Engineer: What surface does this antibody Fv cover on its target, a DUF6950 domain-containing protein from Caulobacter?

The target sequence is MIHPLDLRVQVAEATRAAFEGHAFAWGHYDCVRLAAFAALGMGYAPRLLRGGFYRTALGARRAIRRTGFASLEAAIDDLGLPRLGWAYALPSDIVALPSGEDWPALGVVMDQNHVLAFSNVDGLCRIARPAPSDIKILWSAPPCLKQP

The starting design is VH: QVQLQQSDAELVKPGASVKISCKASGYTSPVVIIHWVKQKPEQGLEWIGYIDLEYGITKYNEKFKGKATLTADKSSSTAYMQLNSLTSEDSAVYFCKMVPQNYWGQGTTLTVSS VL: DIVMTQSQKFMSTSLGNRVSVTCKASQNIQSFLAWFQQKPGQSPKTLIYSASTRHSGVPDRFTGSGSGTDFTLTINNVQSEDLAEYFCQQSALPPLTFGGGTKLEIK

Predicted starting complex, target first:
């Protein structure tokens, strides 16, 4: 049996292994895919992935619209992940980060002080140490307990 | 429907220890974190720490490290706070609060007197 | 530690008026801010979380606003039952500090 915290750590490590060092690429290595990878590892079925194929920023926006969500934030909320303050961060939680755009960047928590996210500087997926002021939203991602 | 039921008021002597309970019921959130808060008469609220019921992970206000010990029993959805080496400065009402659903317990009055 | 400052310790108003309670954080906490109401002799009650989201059962005359460092709880059409103390608390970084409180008196 795996302890829920051990699962969170395993998923965070798998997410890091899958994404760290990769260059940003719409529909392959983007913040939606990064967040979805962690959510899938924790047992969630992200509907935001059902918006279809895309290779551009415009295509990504259309894909989100095809899911019926008004925003990326609403799509993450749909997973049933409660929003908590940054003080509660645990491995495999999802965060919204500043993007300079009308929708946020997404990252995945590695530990209390580190997130995995695509860098604005070089477009590579990197471990970063955000200040509390950099975290716009924290979604808590406990192991998904399927209920009838 | 969410309810946090705290244990009854306590009257204790200096130097003793006390364990205050907070039983959570009726919650629907998959995440349950219990905060402990101290309030002395006519004073503000002071955060003691929290415990995550699922993982048992704690965070303490540095001021209360060594004074307070937070534990939980996941099977009964009950959080506990033990206060050690009691002095008159520990006389207060102690509240628990649940996150993310943001409901408060009724408070437990602790009186430490000689 | 993040210091939460409520500069007005006491406020006095009349029924039906609009009053604003302010809270200032010593550093940017985004929207990781909650507001609580504590009536005399009672436990606190959550009014607002995430800076602007009303808790279940809270009348819409209570609104929260602000982000970053400056936050406001606004009470429109003040009622007699609003006689209480109001606190803010941040959840950006431990310790999860409270503001010093603002006591609202109704004339």

Analyst: Mostly loops, centred on the target's Gly85 to Tyr88 and flanked by Pro82, Pro142, the stretch from Pro132 to Lys136, and a helix carrying Pro4, Leu5 and Arg8. All structures and binding effects here are computed predictions, not measurements. Numbering runs sequentially along each chain. Binder residues are marked heavy-chain or light-chain, and the rest are the target's.

Engineer: Does glycine in place of light-chain Gln30 leave affinity intact?

Analyst: Predicted affinity actually increases. The glutamine hydrogen-bonds to the Ser133 backbone and lies against Ile135 and Lys136, whereas glycine only grazes Ser133. Lost contacts don't explain a gain, though the long side chain may fit awkwardly. This design becomes the reference, our best so far.

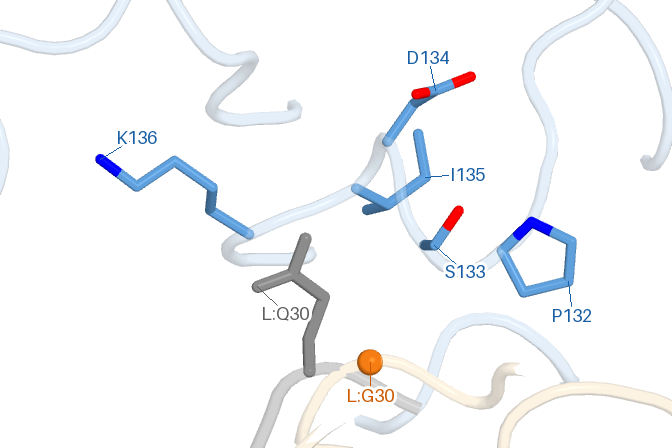
Glycine in place of light-chain Gln30 near Ser133 and Lys136, with the old side chain gray, the new orange and target residues blue. Throughout, dashed lines are the polar contacts of just the one model drawn; the text counts only contacts that most of the models share.

Engineer: Is the target held more firmly with arginine in place of heavy-chain Ser29 and glutamate in place of light-chain Ala92?

Analyst: Far less firmly, by prediction. Arginine reaches Leu145, while glutamate keeps the backbone bond to Ala87 and adds contact with Trp86. Charges may suit these nonpolar neighbours poorly, but either swap could be responsible.

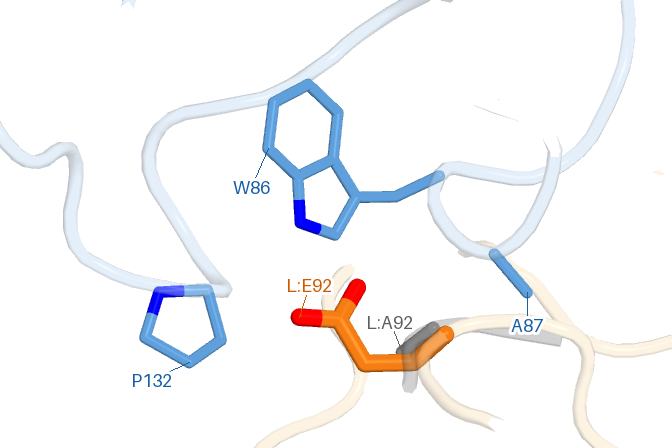
Glutamate in place of light-chain Ala92, with Trp86, Ala87 and Pro132.

Engineer: Is it neutral to put aspartate in place of heavy-chain Tyr50 and histidine in place of heavy-chain Tyr55?

Analyst: No, it's predicted to be beneficial. Aspartate keeps the contact with Tyr88 and adds a hydrogen bond to it. Histidine rests on Leu5, where tyrosine meets Pro4 and Pip-free neighbour Pro143. Credit can't be divided, and both swaps enter the reference.

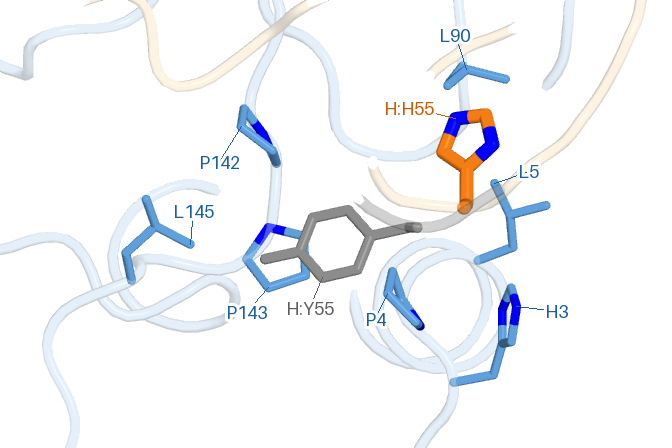
Histidine in place of heavy-chain Tyr55, with Pro4, Leu5 and Pro143.

Engineer: Gain, loss or no change from alanine in place of light-chain Phe32 and tyrosine in place of light-chain Leu93?

Analyst: A large predicted loss. Phenylalanine covers Gly85, Trp86 and Ile135, and alanine makes no lasting contact. Tyrosine meets Pro132 as leucine does, so the missing ring is the likelier cause.

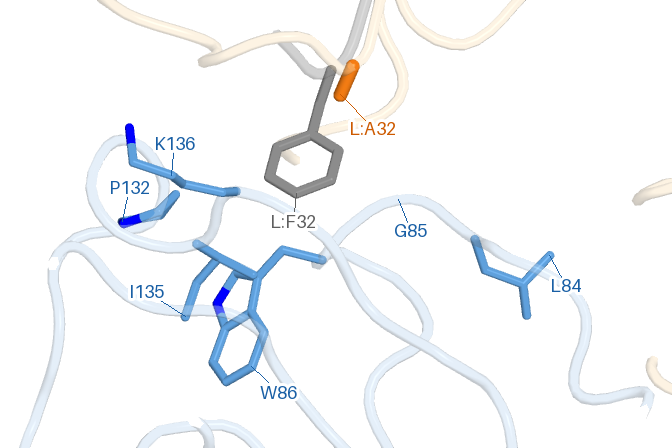
Alanine in place of light-chain Phe32, with Gly85, Trp86 and Ile135.

Engineer: Does affinity survive tyrosine in place of heavy-chain Asp50 and histidine in place of light-chain Phe32?

Analyst: Yes, modelled affinity is about the same. Tyrosine gives up the hydrogen bond to Tyr88 but still touches it. Histidine, also a flat ring, covers phenylalanine's patch and bonds to the backbone of Pro132 and Ile135. The reference stands.

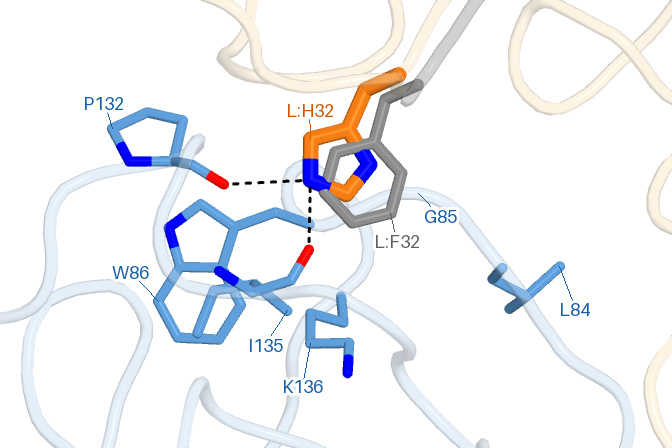
Histidine in place of light-chain Phe32, with Trp86, Pro132 and Ile135.

Engineer: Is binding firmer with isoleucine in place of heavy-chain Val31 and valine in place of heavy-chain Ile33?

Analyst: No, it's predicted to be far weaker. In the reference, the valine sits against Pro82 and Pro142, and the isoleucine against Tyr88. The variant has no reliable modelled placement, so contacts can't explain the drop.

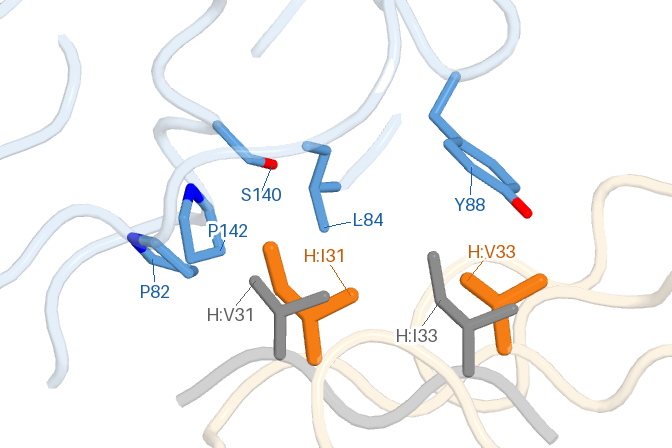
Isoleucine in place of heavy-chain Val31 and valine in place of heavy-chain Ile33, with Pro82, Tyr88 and Pro142.

Engineer: Are phenylalanine in place of heavy-chain His55 and leucine in place of light-chain Phe32 neutral together?

Analyst: No, they're computed to be highly detrimental. The original rings touch Leu5 and the Trp86 patch respectively. Again the binder's position is uncertain, leaving no new contacts to interpret.

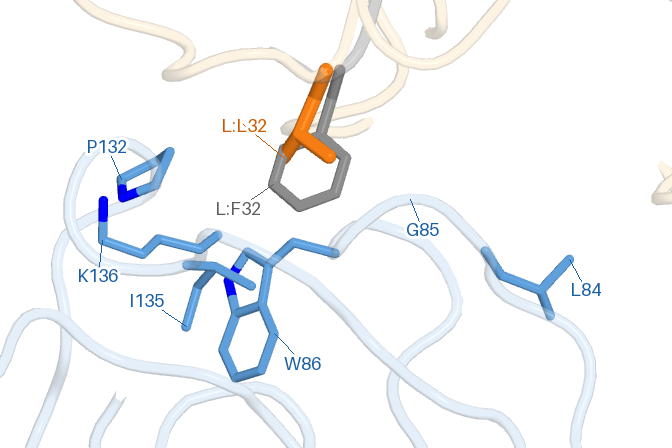
Leucine in place of light-chain Phe32, with Gly85, Trp86 and Ile135.

Engineer: Gain, loss or no change from valine in place of heavy-chain Asp50 and glutamine in place of light-chain Ser91?

Analyst: A predicted loss. Valine lets go of Tyr88 altogether. Serine's backbone bonds to Trp86 and Ala87, but glutamine's holds only Ala87. Either change could loosen the grip on this loop.

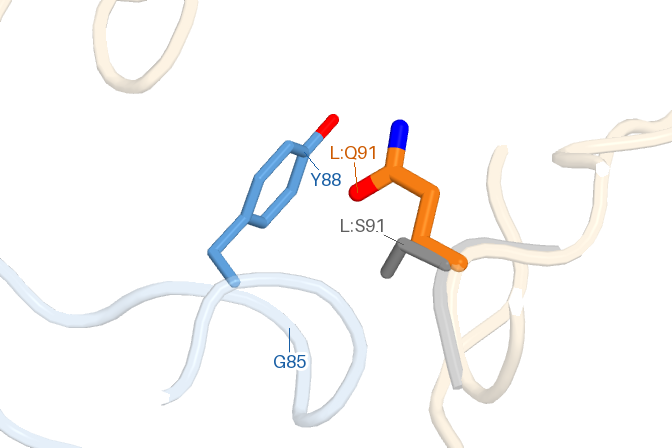
Glutamine in place of light-chain Ser91, with Gly85 and Tyr88.

Engineer: Does arginine in place of light-chain Asn28 preserve affinity?

Analyst: Yes, predicted affinity is essentially intact. Both side chains lean on Ser133, and the added charge finds no partner, suggesting a tolerant edge position. The reference keeps asparagine.

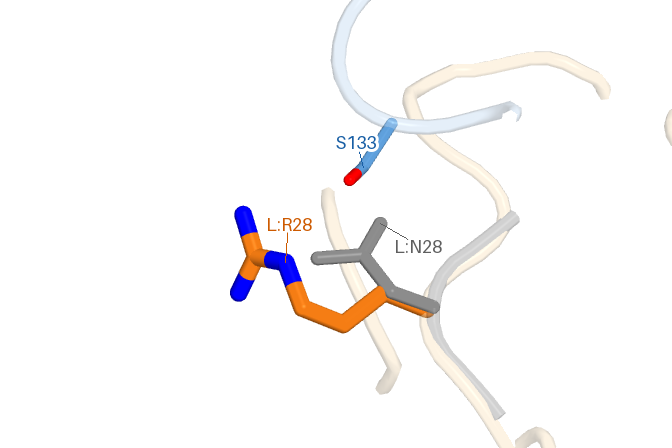
Arginine in place of light-chain Asn28, beside Ser133.

Engineer: I'm curious whether phenylalanine in place of light-chain Ser91 and isoleucine in place of light-chain Pro94 hold the target more firmly.

Analyst: Much less firmly, in the prediction. Phenylalanine keeps the backbone bonds and adds contact with Gly85 and Tyr88, while isoleucine only brushes Ala87, where proline rests. Crowding, or losing proline's rigidity, may outweigh the extra contact.

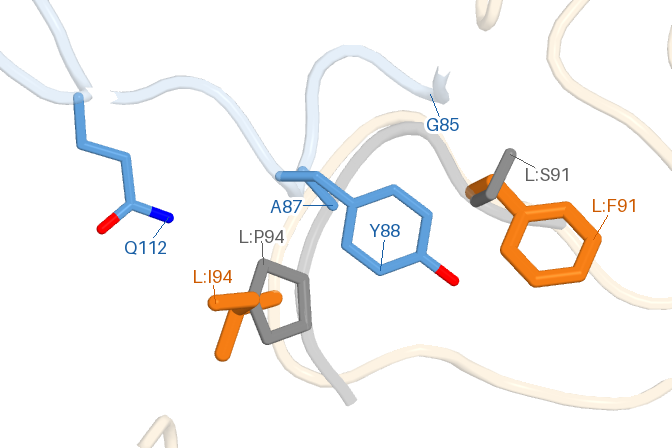
Phenylalanine in place of light-chain Ser91 and isoleucine in place of light-chain Pro94, with Gly85, Ala87 and Tyr88.

Engineer: Is it neutral to put serine in place of light-chain Phe32 and leucine in place of light-chain Ser91?

Analyst: No, the modelled harm is large. The new serine only skims Gly85 and Trp86, and with leucine the backbone bonds to Trp86 and Ala87 disappear. Both packing and backbone pairing suffer along the central loop.

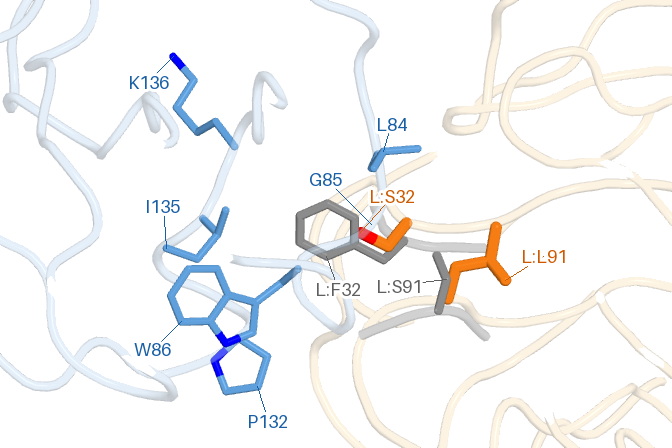
Serine in place of light-chain Phe32 and leucine in place of light-chain Ser91, with Gly85, Trp86 and Ile135.

Engineer: Gain, loss or no change from glutamine in place of heavy-chain Val31 and isoleucine in place of light-chain Phe32?

Analyst: A large computed loss. Glutamine bonds to Ser140 but leaves Pro82. Isoleucine keeps Gly85 and Ile135 but misses Trp86, hinting that greasiness can't replace a flat ring, though neither swap is isolated.

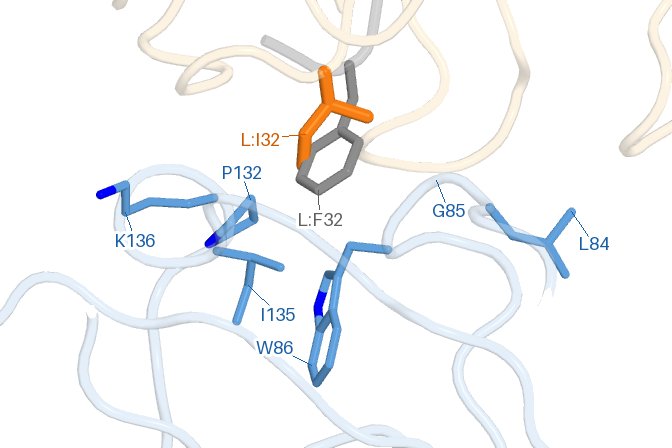
Isoleucine in place of light-chain Phe32, with Gly85, Trp86 and Ile135.

Engineer: Is affinity intact with alanine in place of heavy-chain Ser29 and serine in place of heavy-chain Pro30?

Analyst: No, predicted affinity drops sharply. Alanine loses a faint touch on Pro82, and the new serine only grazes Pro82 and Pro142, where proline nestles. That nonpolar ring probably both packs and steadies its loop.

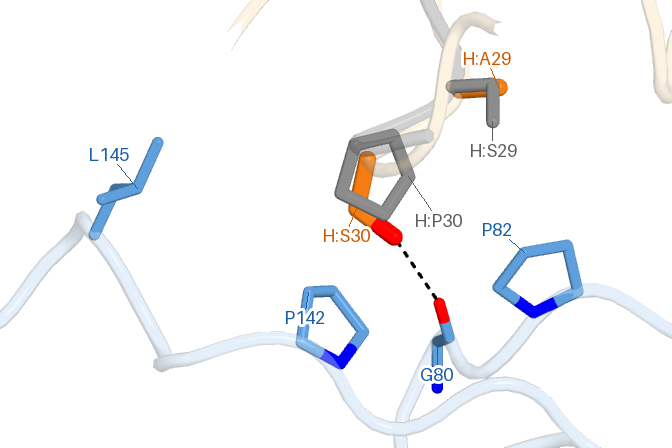
Alanine in place of heavy-chain Ser29 and serine in place of heavy-chain Pro30, with Pro82 and Pro142.

Engineer: Does glutamine in place of light-chain Gly30 bind the target more firmly than the reference?

Analyst: No, less firmly, by prediction. Glutamine regains the Ser133 backbone bond and touches Lys136, while light-chain Ala92 slips off Pro132. As in the first round, its contacts seem not to repay the cost of fitting a long, flexible side chain.

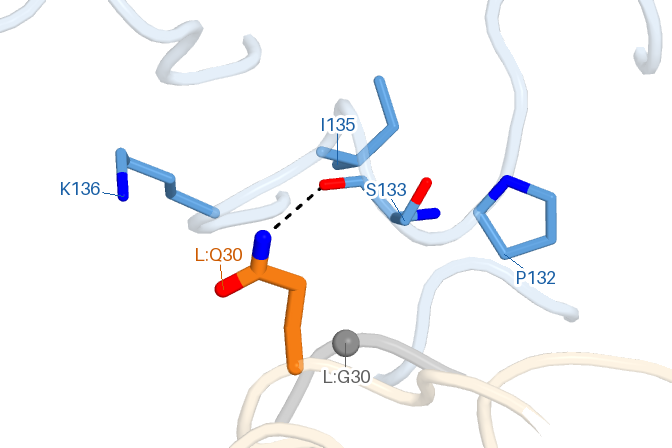
Glutamine in place of light-chain Gly30, with Ser133 and Lys136.

Engineer: Is asparagine in place of light-chain Gly30 a neutral change?

Analyst: Yes, it's predicted to be about neutral. The shorter amide bonds to the backbone of Ser133 and Ile135, which glycine doesn't. Light-chain Ala92 again leaves Pro132, so that alone can't explain glutamine's penalty. The reference is unchanged.

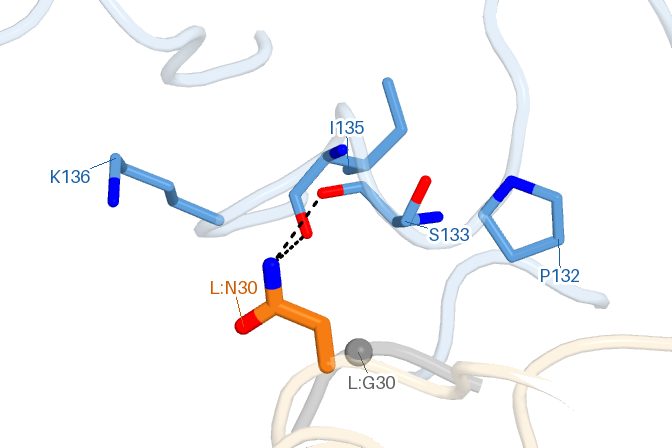
Asparagine in place of light-chain Gly30, with Ser133 and Ile135.

Engineer: Gain, loss or no change from tyrosine in place of heavy-chain Asp50 and asparagine in place of light-chain Gly30?

Analyst: A predicted gain. Asparagine makes the same backbone bonds, and tyrosine lies against Tyr88 without aspartate's hydrogen bond. Heavy-chain Ile57 picks up Leu90, and light-chain Leu96 picks up Ala87. Since asparagine alone is neutral, tyrosine appears to help in this setting, perhaps through broader packing. Both swaps enter the reference.

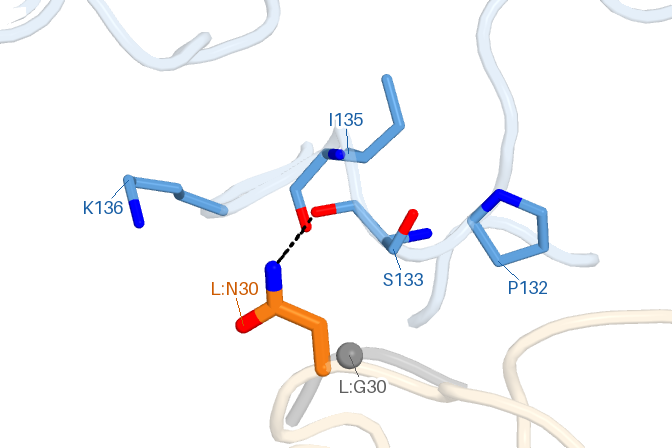
Asparagine in place of light-chain Gly30, with Pro132, Ser133 and Ile135.

Engineer: Which design is best overall?

Analyst: That one, with a confidently modelled interface and far better predicted binding than the start. Its net changes are histidine in place of heavy-chain Tyr55 and asparagine in place of light-chain Gln30.

Its sequence is VH: QVQLQQSDAELVKPGASVKISCKASGYTSPVVIIHWVKQKPEQGLEWIGYIDLEHGITKYNEKFKGKATLTADKSSSTAYMQLNSLTSEDSAVYFCKMVPQNYWGQGTTLTVSS VL: DIVMTQSQKFMSTSLGNRVSVTCKASQNINSFLAWFQQKPGQSPKTLIYSASTRHSGVPDRFTGSGSGTDFTLTINNVQSEDLAEYFCQQSALPPLTFGGGTKLEIK

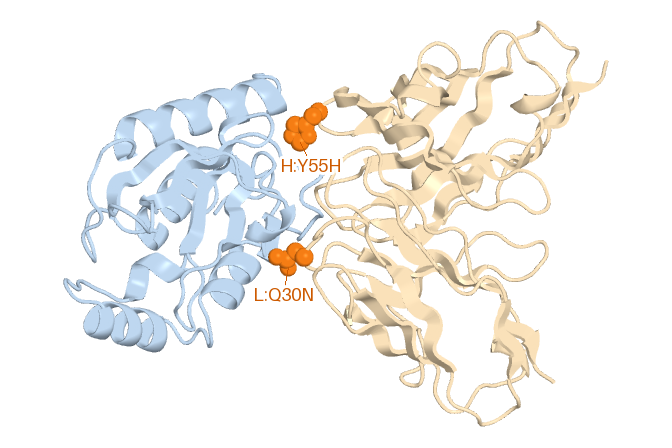
The whole final complex, with the target pale blue, the binder pale orange and side chains that differ from the start as orange spheres.

Engineer: What does this target want from a binder?

Analyst: The predictions favor enclosing Tyr88 with heavy-chain Ile33, His35, Tyr50 and Val99 and light-chain Leu96, while the backbone of small light-chain Ser91 and Ala92 pairs with the Trp86 and Ala87 stretch. They favor a flat ring, phenylalanine or perhaps histidine, at light-chain 32, and compact nonpolar heavy-chain Pro30 and Val31 against the target's prolines. Histidine at heavy-chain 55 suits the helix, bonding to Arg8 in the best design, and light-chain 30 prefers asparagine or glycine to glutamine.

They disfavor losing the ring at light-chain 32, enlarging light-chain 91, and replacing heavy-chain Pro30, heavy-chain Val31 or light-chain Pro94, although those warnings all rest on paired swaps. Extra contacts alone don't guarantee better predicted binding.